# Designing a minibinder for an EfeO-type cupredoxin-like domain

The target is an EfeO-type cupredoxin-like domain-containing protein from Alphaproteobacteria, possibly a single domain of it. Its site combines exposed strands with neighbouring loops, mixing charged and nonpolar side chains.

Target sequence: MTRTRTILLATGLTMTLGLAPLAAGQGAAQAADPVKLSVTIRDHRFDPPELRAPVGVAIEITVVNADATAEEFESKDLRIEKVIAGGHQTVLRLRPLAAGRYPFVGEYHEDTAKGVLVVGDAP

Starting binder, 92 residues: QELSDEELDDLQDFSGEEDYFNEDEDEDLLEQEVLRYLQQQNFAPNFLRAFLQIFQAYQRIKRQGNSPESRRRRRKILQQLLIMIRRYLRRQ

The two are predicted to dock like this:
Amino acid sequence: MTRTRTILLATGLTMTLGLAPLAAGQGAAQAADPVKLSVTIRDHRFDPPELRAPVGVAIEITVVNADATAEEFESKDLRIEKVIAGGHQTVLRLRPLAAGRYPFVGEYHEDTAKGVLVVGDAP
Amino acid sequence: QELSDEELDDLQDFSGEEDYFNEDEDEDLLEQEVLRYLQQQNFAPNFLRAFLQIFQAYQRIKRQGNSPESRRRRRKILQQLLIMIRRYLRRQ
Repeated sequence: MTRTRTILLATGLTMTLGLAPLAAGQGAAQAADPVKLSVTIRDHRFDPPELRAPVGVAIEITVVNADATAEEFESKDLRIEKVIAGGHQTVLRLRPLAAGRYPFVGEYHEDTAKGVLVVGDAP
Repeated sequence: QELSDEELDDLQDFSGEEDYFNEDEDEDLLEQEVLRYLQQQNFAPNFLRAFLQIFQAYQRIKRQGNSPESRRRRRKILQQLLIMIRRYLRRQ
């Protein structure tokens, strides 16, 4: 139904035309797959404390709360405030980001639950 | 009847669309709607346990103070809970 032309990306190269099989296969240059990252909250700490993603690519972060109690993933720069029940996980789906550092915390344990998403080649 | 862990986790996913929630929405009305669903629906026990942990976070923030930031955070949690409810009900 709506699979067709409406999904054309705004790139200058419109190989996206109704070549549905080829556009989904070899011609996927207009829509890069998201980079998939994972971080675990355990003992009120993020592991790993640093995540890295390339510039300009959508990002999916799976946040696993391995602690028994709820925790809030909070990042003002990413505009995320999400409570994750103990023993559960959530997938955070982010738009492509500019190069930079994007700190995040476990809001209920800010003294220990600290992390950063580094986009691009920043140290 | 309980949901699988995967089904329960899917109900909690964040897509970024939550950033478009109406931040001016009335906290009391959001809370009343959450409570109405809890009274009217027979939720699966594992969904309810996860849901109540998140609702407890809302209650904790409410007890800690009433700053504008506290009120904003409370509204966002209630909106998160309502999204979880709507997703649960669509699966029924």

Every structure and outcome here comes from computation, and none from a lab measurement. Each step mutates the parent, meaning the best design so far. Mutated residues belong to the binder, and the partners they contact belong to the target.

## Step 1

L8 in helix 1 rests against target H88, and A57 in helix 3 against Y108. Do L8A and A57M leave binding intact?

Prediction: Yes, essentially untouched, and the parent stays. The binder shifts, A8 only grazes H88, and M57 reaches A70, V83 and Y108. Lost and gained packing may cancel.

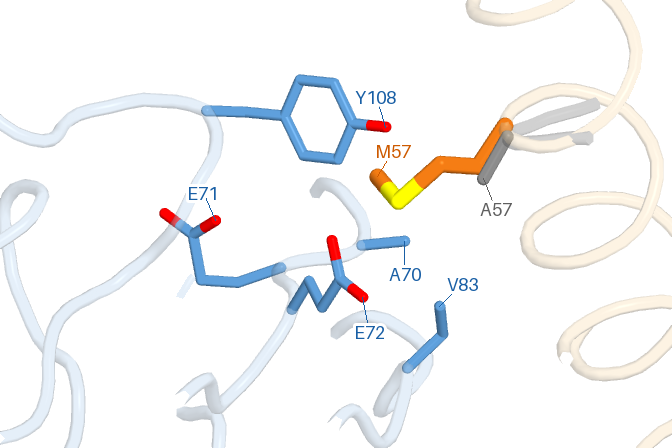
A57M near target A70, V83 and Y108, with the old side chain gray, the new one orange and the target blue. The close-ups each come from a single predicted structure, whose polar contacts are dashed; some don't hold up in repeat predictions, and the text doesn't count them.

## Step 2

In helix 4, R73 forms salt bridges with target E72 and E74 and touches E107, while K76 lies against E81. What is the expected effect of R73K and K76R?

Prediction: Expected to enhance binding greatly, making this the new parent. K73 adds a salt bridge to E107, and R76 hydrogen-bonds to the E81 backbone. Both stay positive and probably fit this acidic patch better, though their shares cannot be separated.

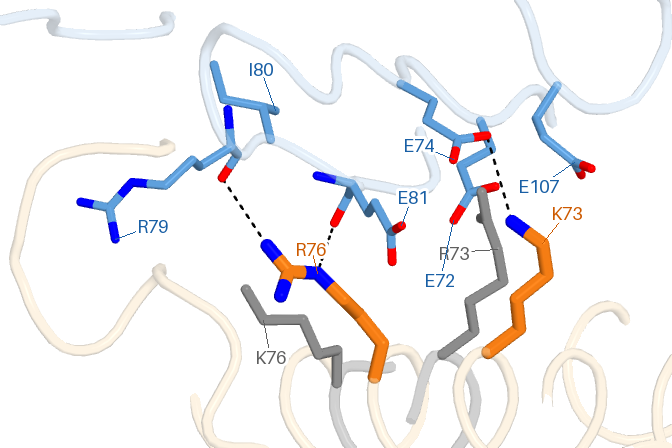
R73K and K76R with target E72, E74, E81 and E107.

## Step 3

Loop residue D13 contacts target V91 and pairs with R93. F14 nestles against I80, K82 and L92, its backbone bonded to V91 and R93. What's the likely effect of D13S and F14Y?

Prediction: Likely a loss in binding. Y14 keeps those contacts and adds a hydrogen bond to the R79 backbone, but S13 reduces the R93 salt bridge to a hydrogen bond. The missing charge may be the cost.

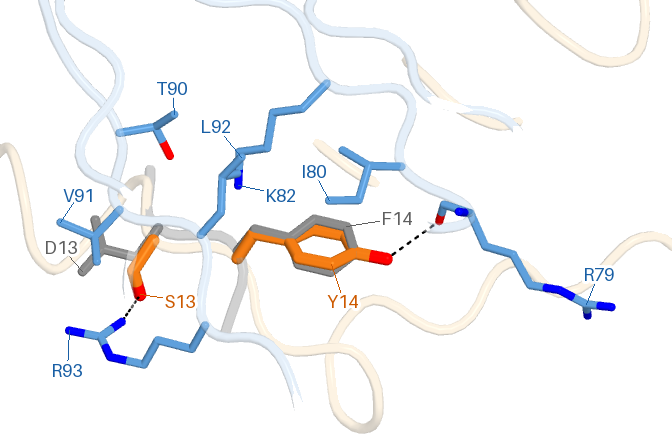
D13S and F14Y with target I80, K82, V91 and R93.

## Step 4

F14 lies against the target's strands, while Q80 in helix 4 touches K82 and V83 and hydrogen-bonds to the V83 backbone. Does binding survive F14I and Q80D?

Prediction: No, it is severely impaired. The binder moves, I14 ends up against E81, and D80 bonds to Y108 but sits near E72. Charge repulsion and the lost aromatic ring could both contribute.

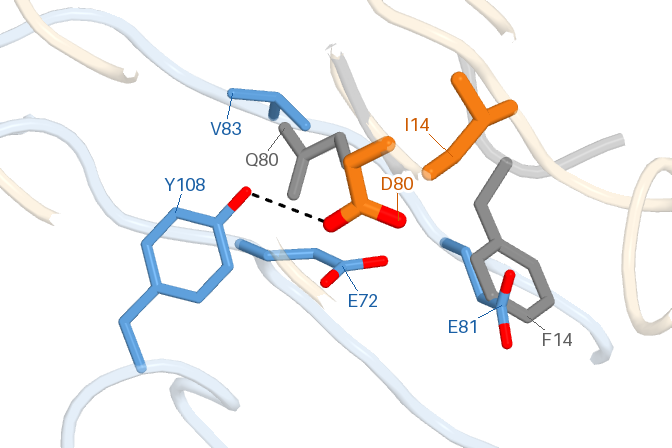
F14I and Q80D with target E72, E81, V83 and Y108.

## Step 5

What should we expect from F14L and Q80Y, at those same positions facing target K82?

Prediction: Expected to diminish binding sharply. In a shifted pose, L14 makes only a backbone bond with E81, and Y80 leans on E72. Leucine may replace the ring poorly, although tyrosine could share the blame.

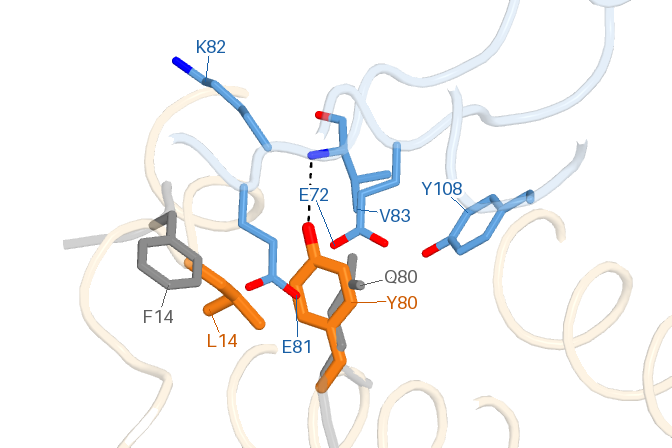
F14L and Q80Y with target E72, E81, K82 and V83.

## Step 6

A50 in helix 3 touches target H88. What is A50H likely to do?

Prediction: Likely a loss in binding. H50 still meets H88, while binder D9 switches its hydrogen bond from Q89 to H88. The larger side chain may disturb this corner.

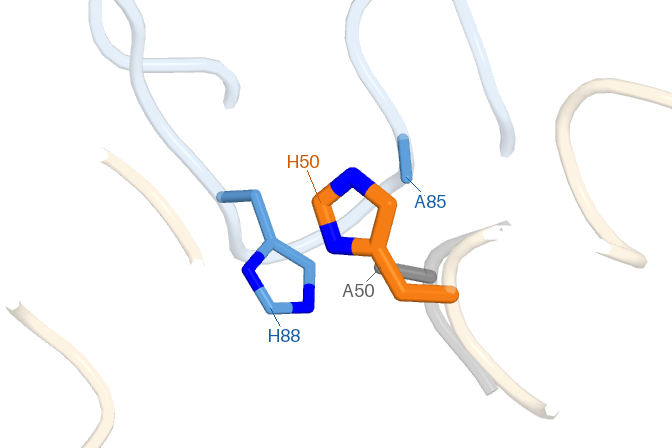
A50H beside target A85 and H88.

## Step 7

Loop residue Y20 rests on target R79. Does Y20D leave binding intact?

Prediction: No, it impairs binding. Despite a charge complementary to arginine, D20 finds no lasting partner, and binder F14 loses its backbone bond with R93. The ring may help steady the loop.

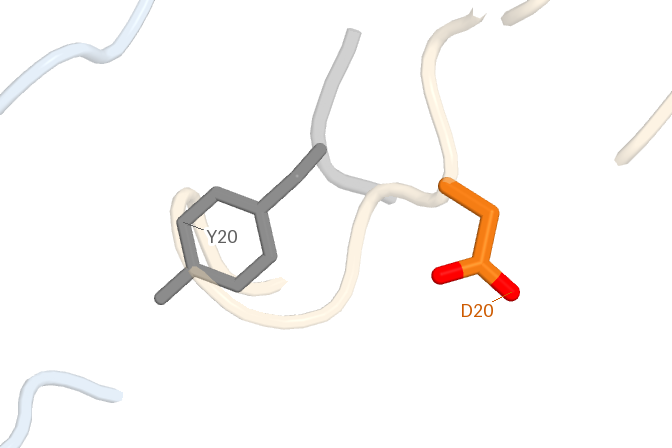
Y20D, with no target residue near enough to draw.

## Step 8

What is the expected effect of Y20L, which offers target R79 a nonaromatic hydrophobic side chain?

Prediction: Expected to weaken binding greatly. L20 also makes no stable contact, and binder D13 and F14 lose hydrogen bonds to V91. Hydrophobicity alone seems insufficient, perhaps because a flat ring lies better against arginine.

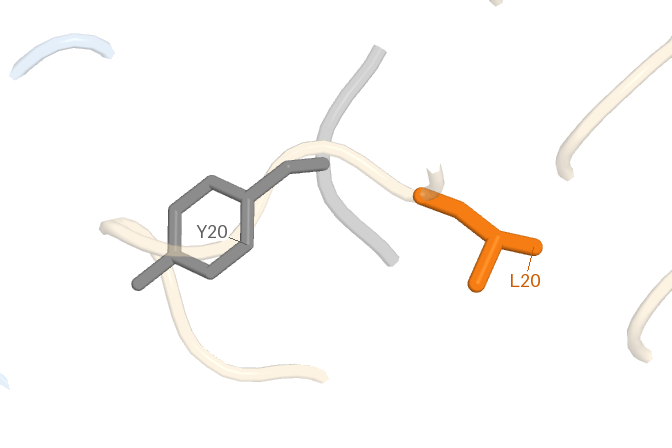
Y20L, with no target residue within drawing range.

## Step 9

F14 packs against target I80, K82 and L92, and R72 in helix 4 pairs with E81. What's the likely effect of F14Q and R72W?

Prediction: Likely a large loss in binding. Q14 retains only K82, and W72 lies against R79 and E81 without a salt bridge. Giving up either nonpolar packing or charge pairing could explain it.

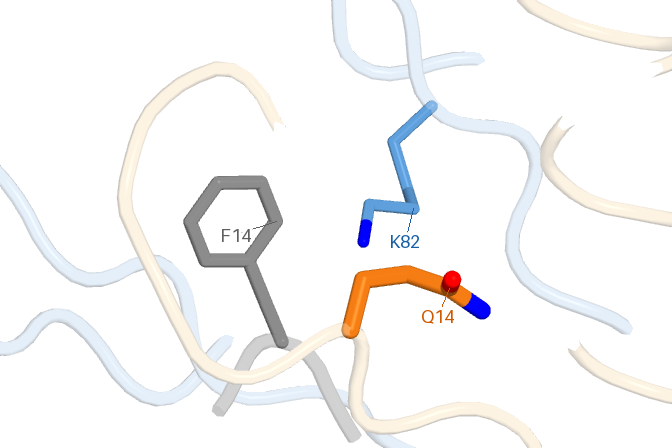
F14Q beside target K82.

## Step 10

In helix 3, Q53 touches target A85 and hydrogen-bonds to the G86 backbone, while R60 brushes Y108. Does binding withstand Q53Y and R60I?

Prediction: No, it suffers badly. The pose changes, Y53 covers A68, A85 and G86 without the hydrogen bond, and I60 hardly reaches T69. These target loops may prefer polar partners.

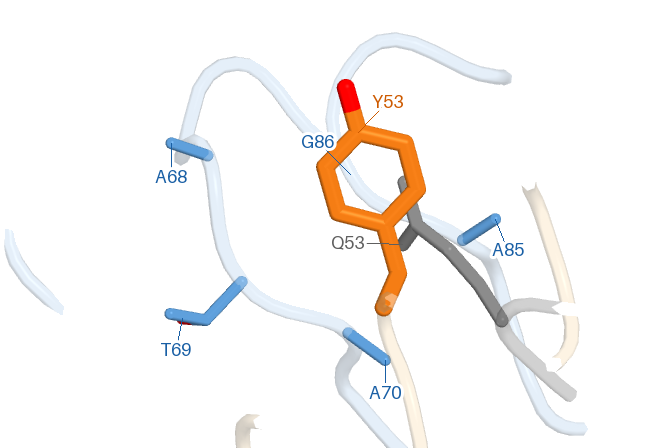
Q53Y among target A68, A85 and G86.

## Step 11

F14 packs against the target's strands, and R76 bonds to the E81 backbone. What should F14A and R76A do?

Prediction: Expected to diminish binding greatly. A14 just skims K82 and T90, and A76 has no persistent contact. Methyl groups are presumably too short to bridge these gaps.

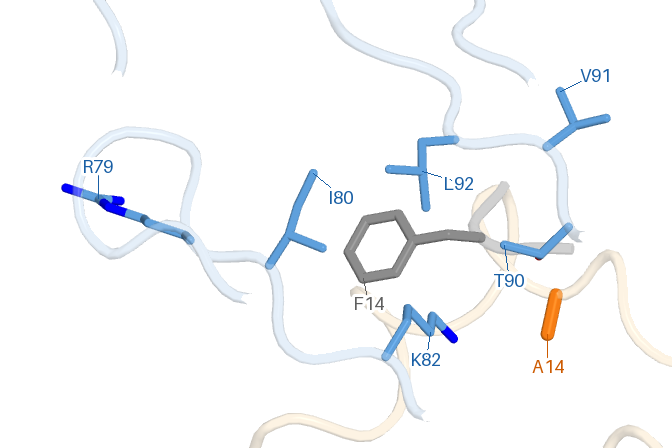
F14A with target I80, K82, T90 and L92.

## Step 12

I61 in helix 3 grazes target Y108, and R72 forms a salt bridge with E81. What's the likely effect of I61T and R72K?

Prediction: Likely a large loss in binding. Neither new residue holds a contact. Lysine keeps the charge but may lack arginine's reach, and threonine could also disturb the binder's own packing.

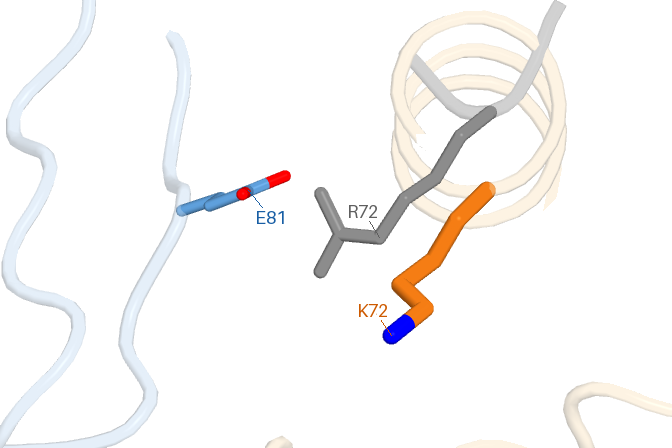
R72K near target E81.

## Step 13

Loop residue E17 only just reaches target R95. Does E17Q leave binding intact?

Prediction: No, it strongly impairs binding. Q17 has no lasting contact, binder D13 loses its bond to V91, and F14 leaves I80. The faint original contact hardly explains so much, though the charge may help position the loop.

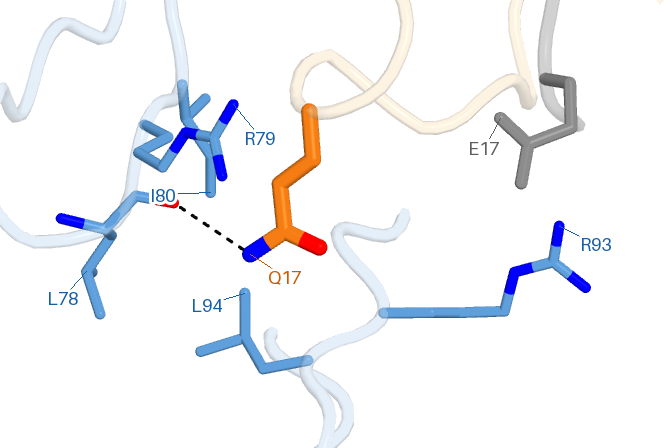
E17Q near target R79, I80 and R93.

## Step 14

D13 engages target V91 and R93, while Q80 touches K82 and V83. What is the expected effect of D13A and Q80M?

Prediction: Expected to reduce binding sharply. The binder repositions, with A13 against K82 and M80 against E72 and E81. Removing another negative charge from the loop may be costly, but this pair alone cannot show that.

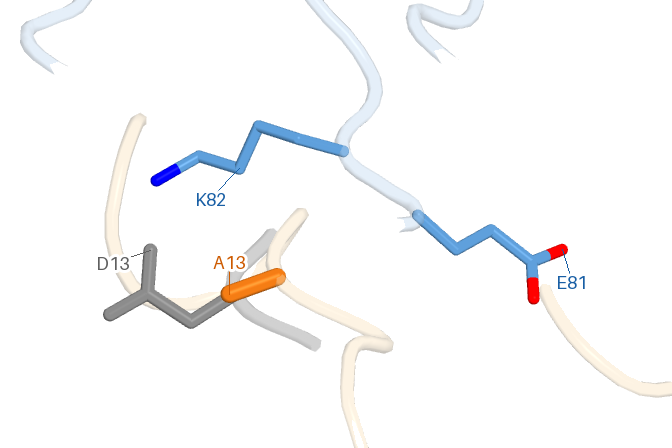
D13A with target E81 and K82.

## Step 15

D13 pairs with target R93, and Y20 lies on R79. What are D13S and Y20H likely to do?

Prediction: Likely a loss in binding. S13 is left skimming T90, V91 and R93, and H20 has no stable partner. Both losses echo earlier steps, so either may be responsible.

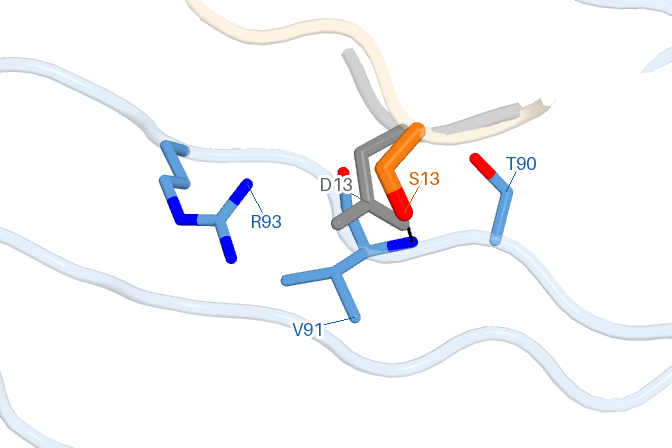
D13S with target T90, V91 and R93.

## Step 16

Q80 touches target K82 and bonds to the V83 backbone. Does Q80M by itself leave binding intact?

Prediction: Yes, and it improves it, giving a new parent. M80 packs against E72 and E81 as the pose shifts. Binder D9 now pairs with K82, and Q12 bonds backbone to backbone with V83. Flexible, uncharged methionine may suit this arrangement, although the unfavorable Q80Y variant shifts similarly. The comparison also implicates D13A in step 14's loss.

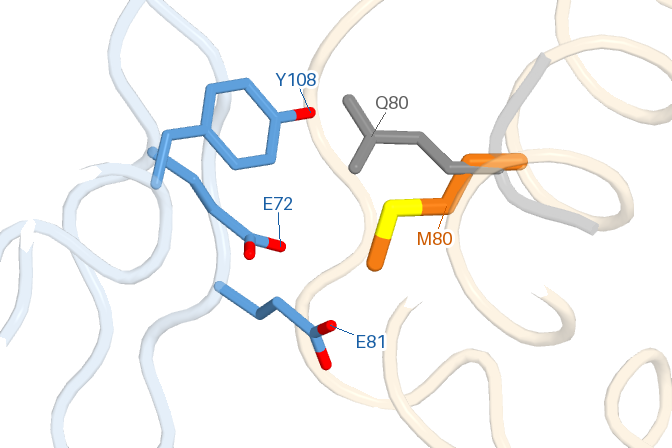
Q80M with target E72, E81 and Y108.

## Step 17

Q12 in helix 1 now rests on target V83 and shares a backbone bond with it. What is the expected effect of Q12M?

Prediction: Expected to enhance binding, and this becomes the parent. M12 keeps both interactions, while binder Q53 gains contact with A70 and M80 leaves E72. Methionine is plausibly a better neighbour for valine than a polar amide is.

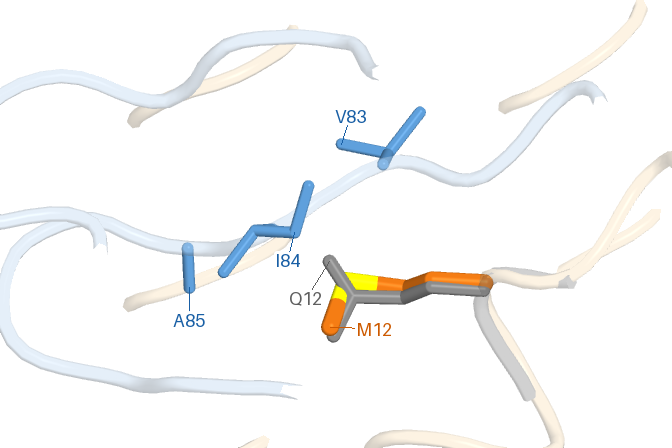
Q12M beside target V83, I84 and A85.

## Step 18

F14 now lies against target E81 and V83, with a backbone bond to E81. Q53 touches A70 and bonds to the A68 and G86 backbones. What's the likely effect of F14L and Q53R?

Prediction: Likely a large loss in binding. The complex has no reliable placement, so new contacts cannot be read. Losing the ring or crowding the target loops could be responsible.

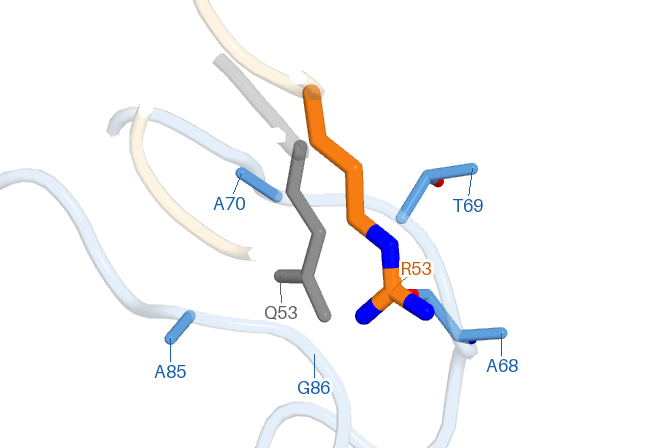
Q53R with target A68, A70 and G86.

## Step 19

Loop residue E18 sits near the similarly charged target E81. Does E18L leave binding intact?

Prediction: Yes, essentially unchanged, so the parent stays. L18 packs against R79 and E81, while binder Q53 loses A70. Any relief from repulsion seems small or offset.

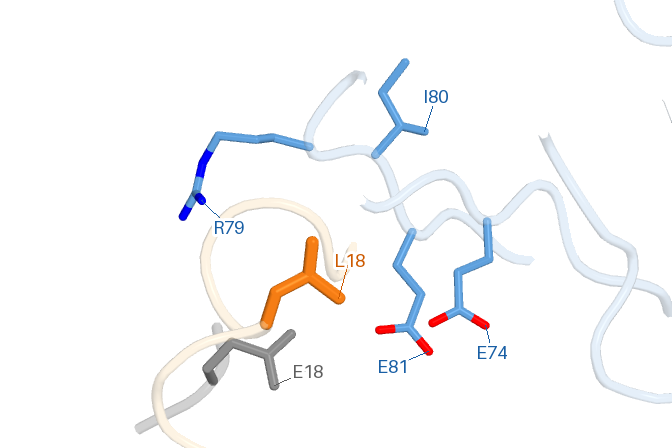
E18L with target R79 and E81.

## The best design

The step 17 design carries Q12M, R73K, K76R and Q80M. It is predicted to bind far better than the start, with a confidently modelled interface.

Final sequence: QELSDEELDDLMDFSGEEDYFNEDEDEDLLEQEVLRYLQQQNFAPNFLRAFLQIFQAYQRIKRQGNSPESRRKRRRILQMLLIMIRRYLRRQ

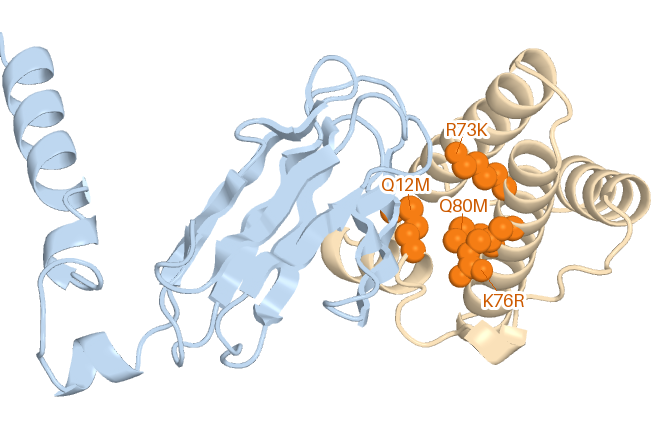
The final complex, with the target pale blue, the binder pale orange and the changed side chains as orange spheres.

## What does this target want?

The predictions favor a binder that follows the target's exposed strand. Binder M12 bonds backbone to backbone with V83, and F14 and S15 do so with E81. Nonpolar side chains supply packing: M12, F14 and I54 on V83, A57 and I77 on Y108, and M80 on E81.

They also favor complementary charges. In the final pose, binder K73 pairs with target E110, R76 with E81, and D9 with K82. Binder Q53 provides an amide for the backbone at target A68 and G86.

In the earlier pose, the predictions argue against enlarging binder A50, replacing Y20, or neutralizing D13 or E17. Every variant replacing binder F14, Q53 or R72, or putting aspartate or tyrosine at position 80, is also predicted to bind worse. Those all come with a second mutation, so the evidence against each is less direct.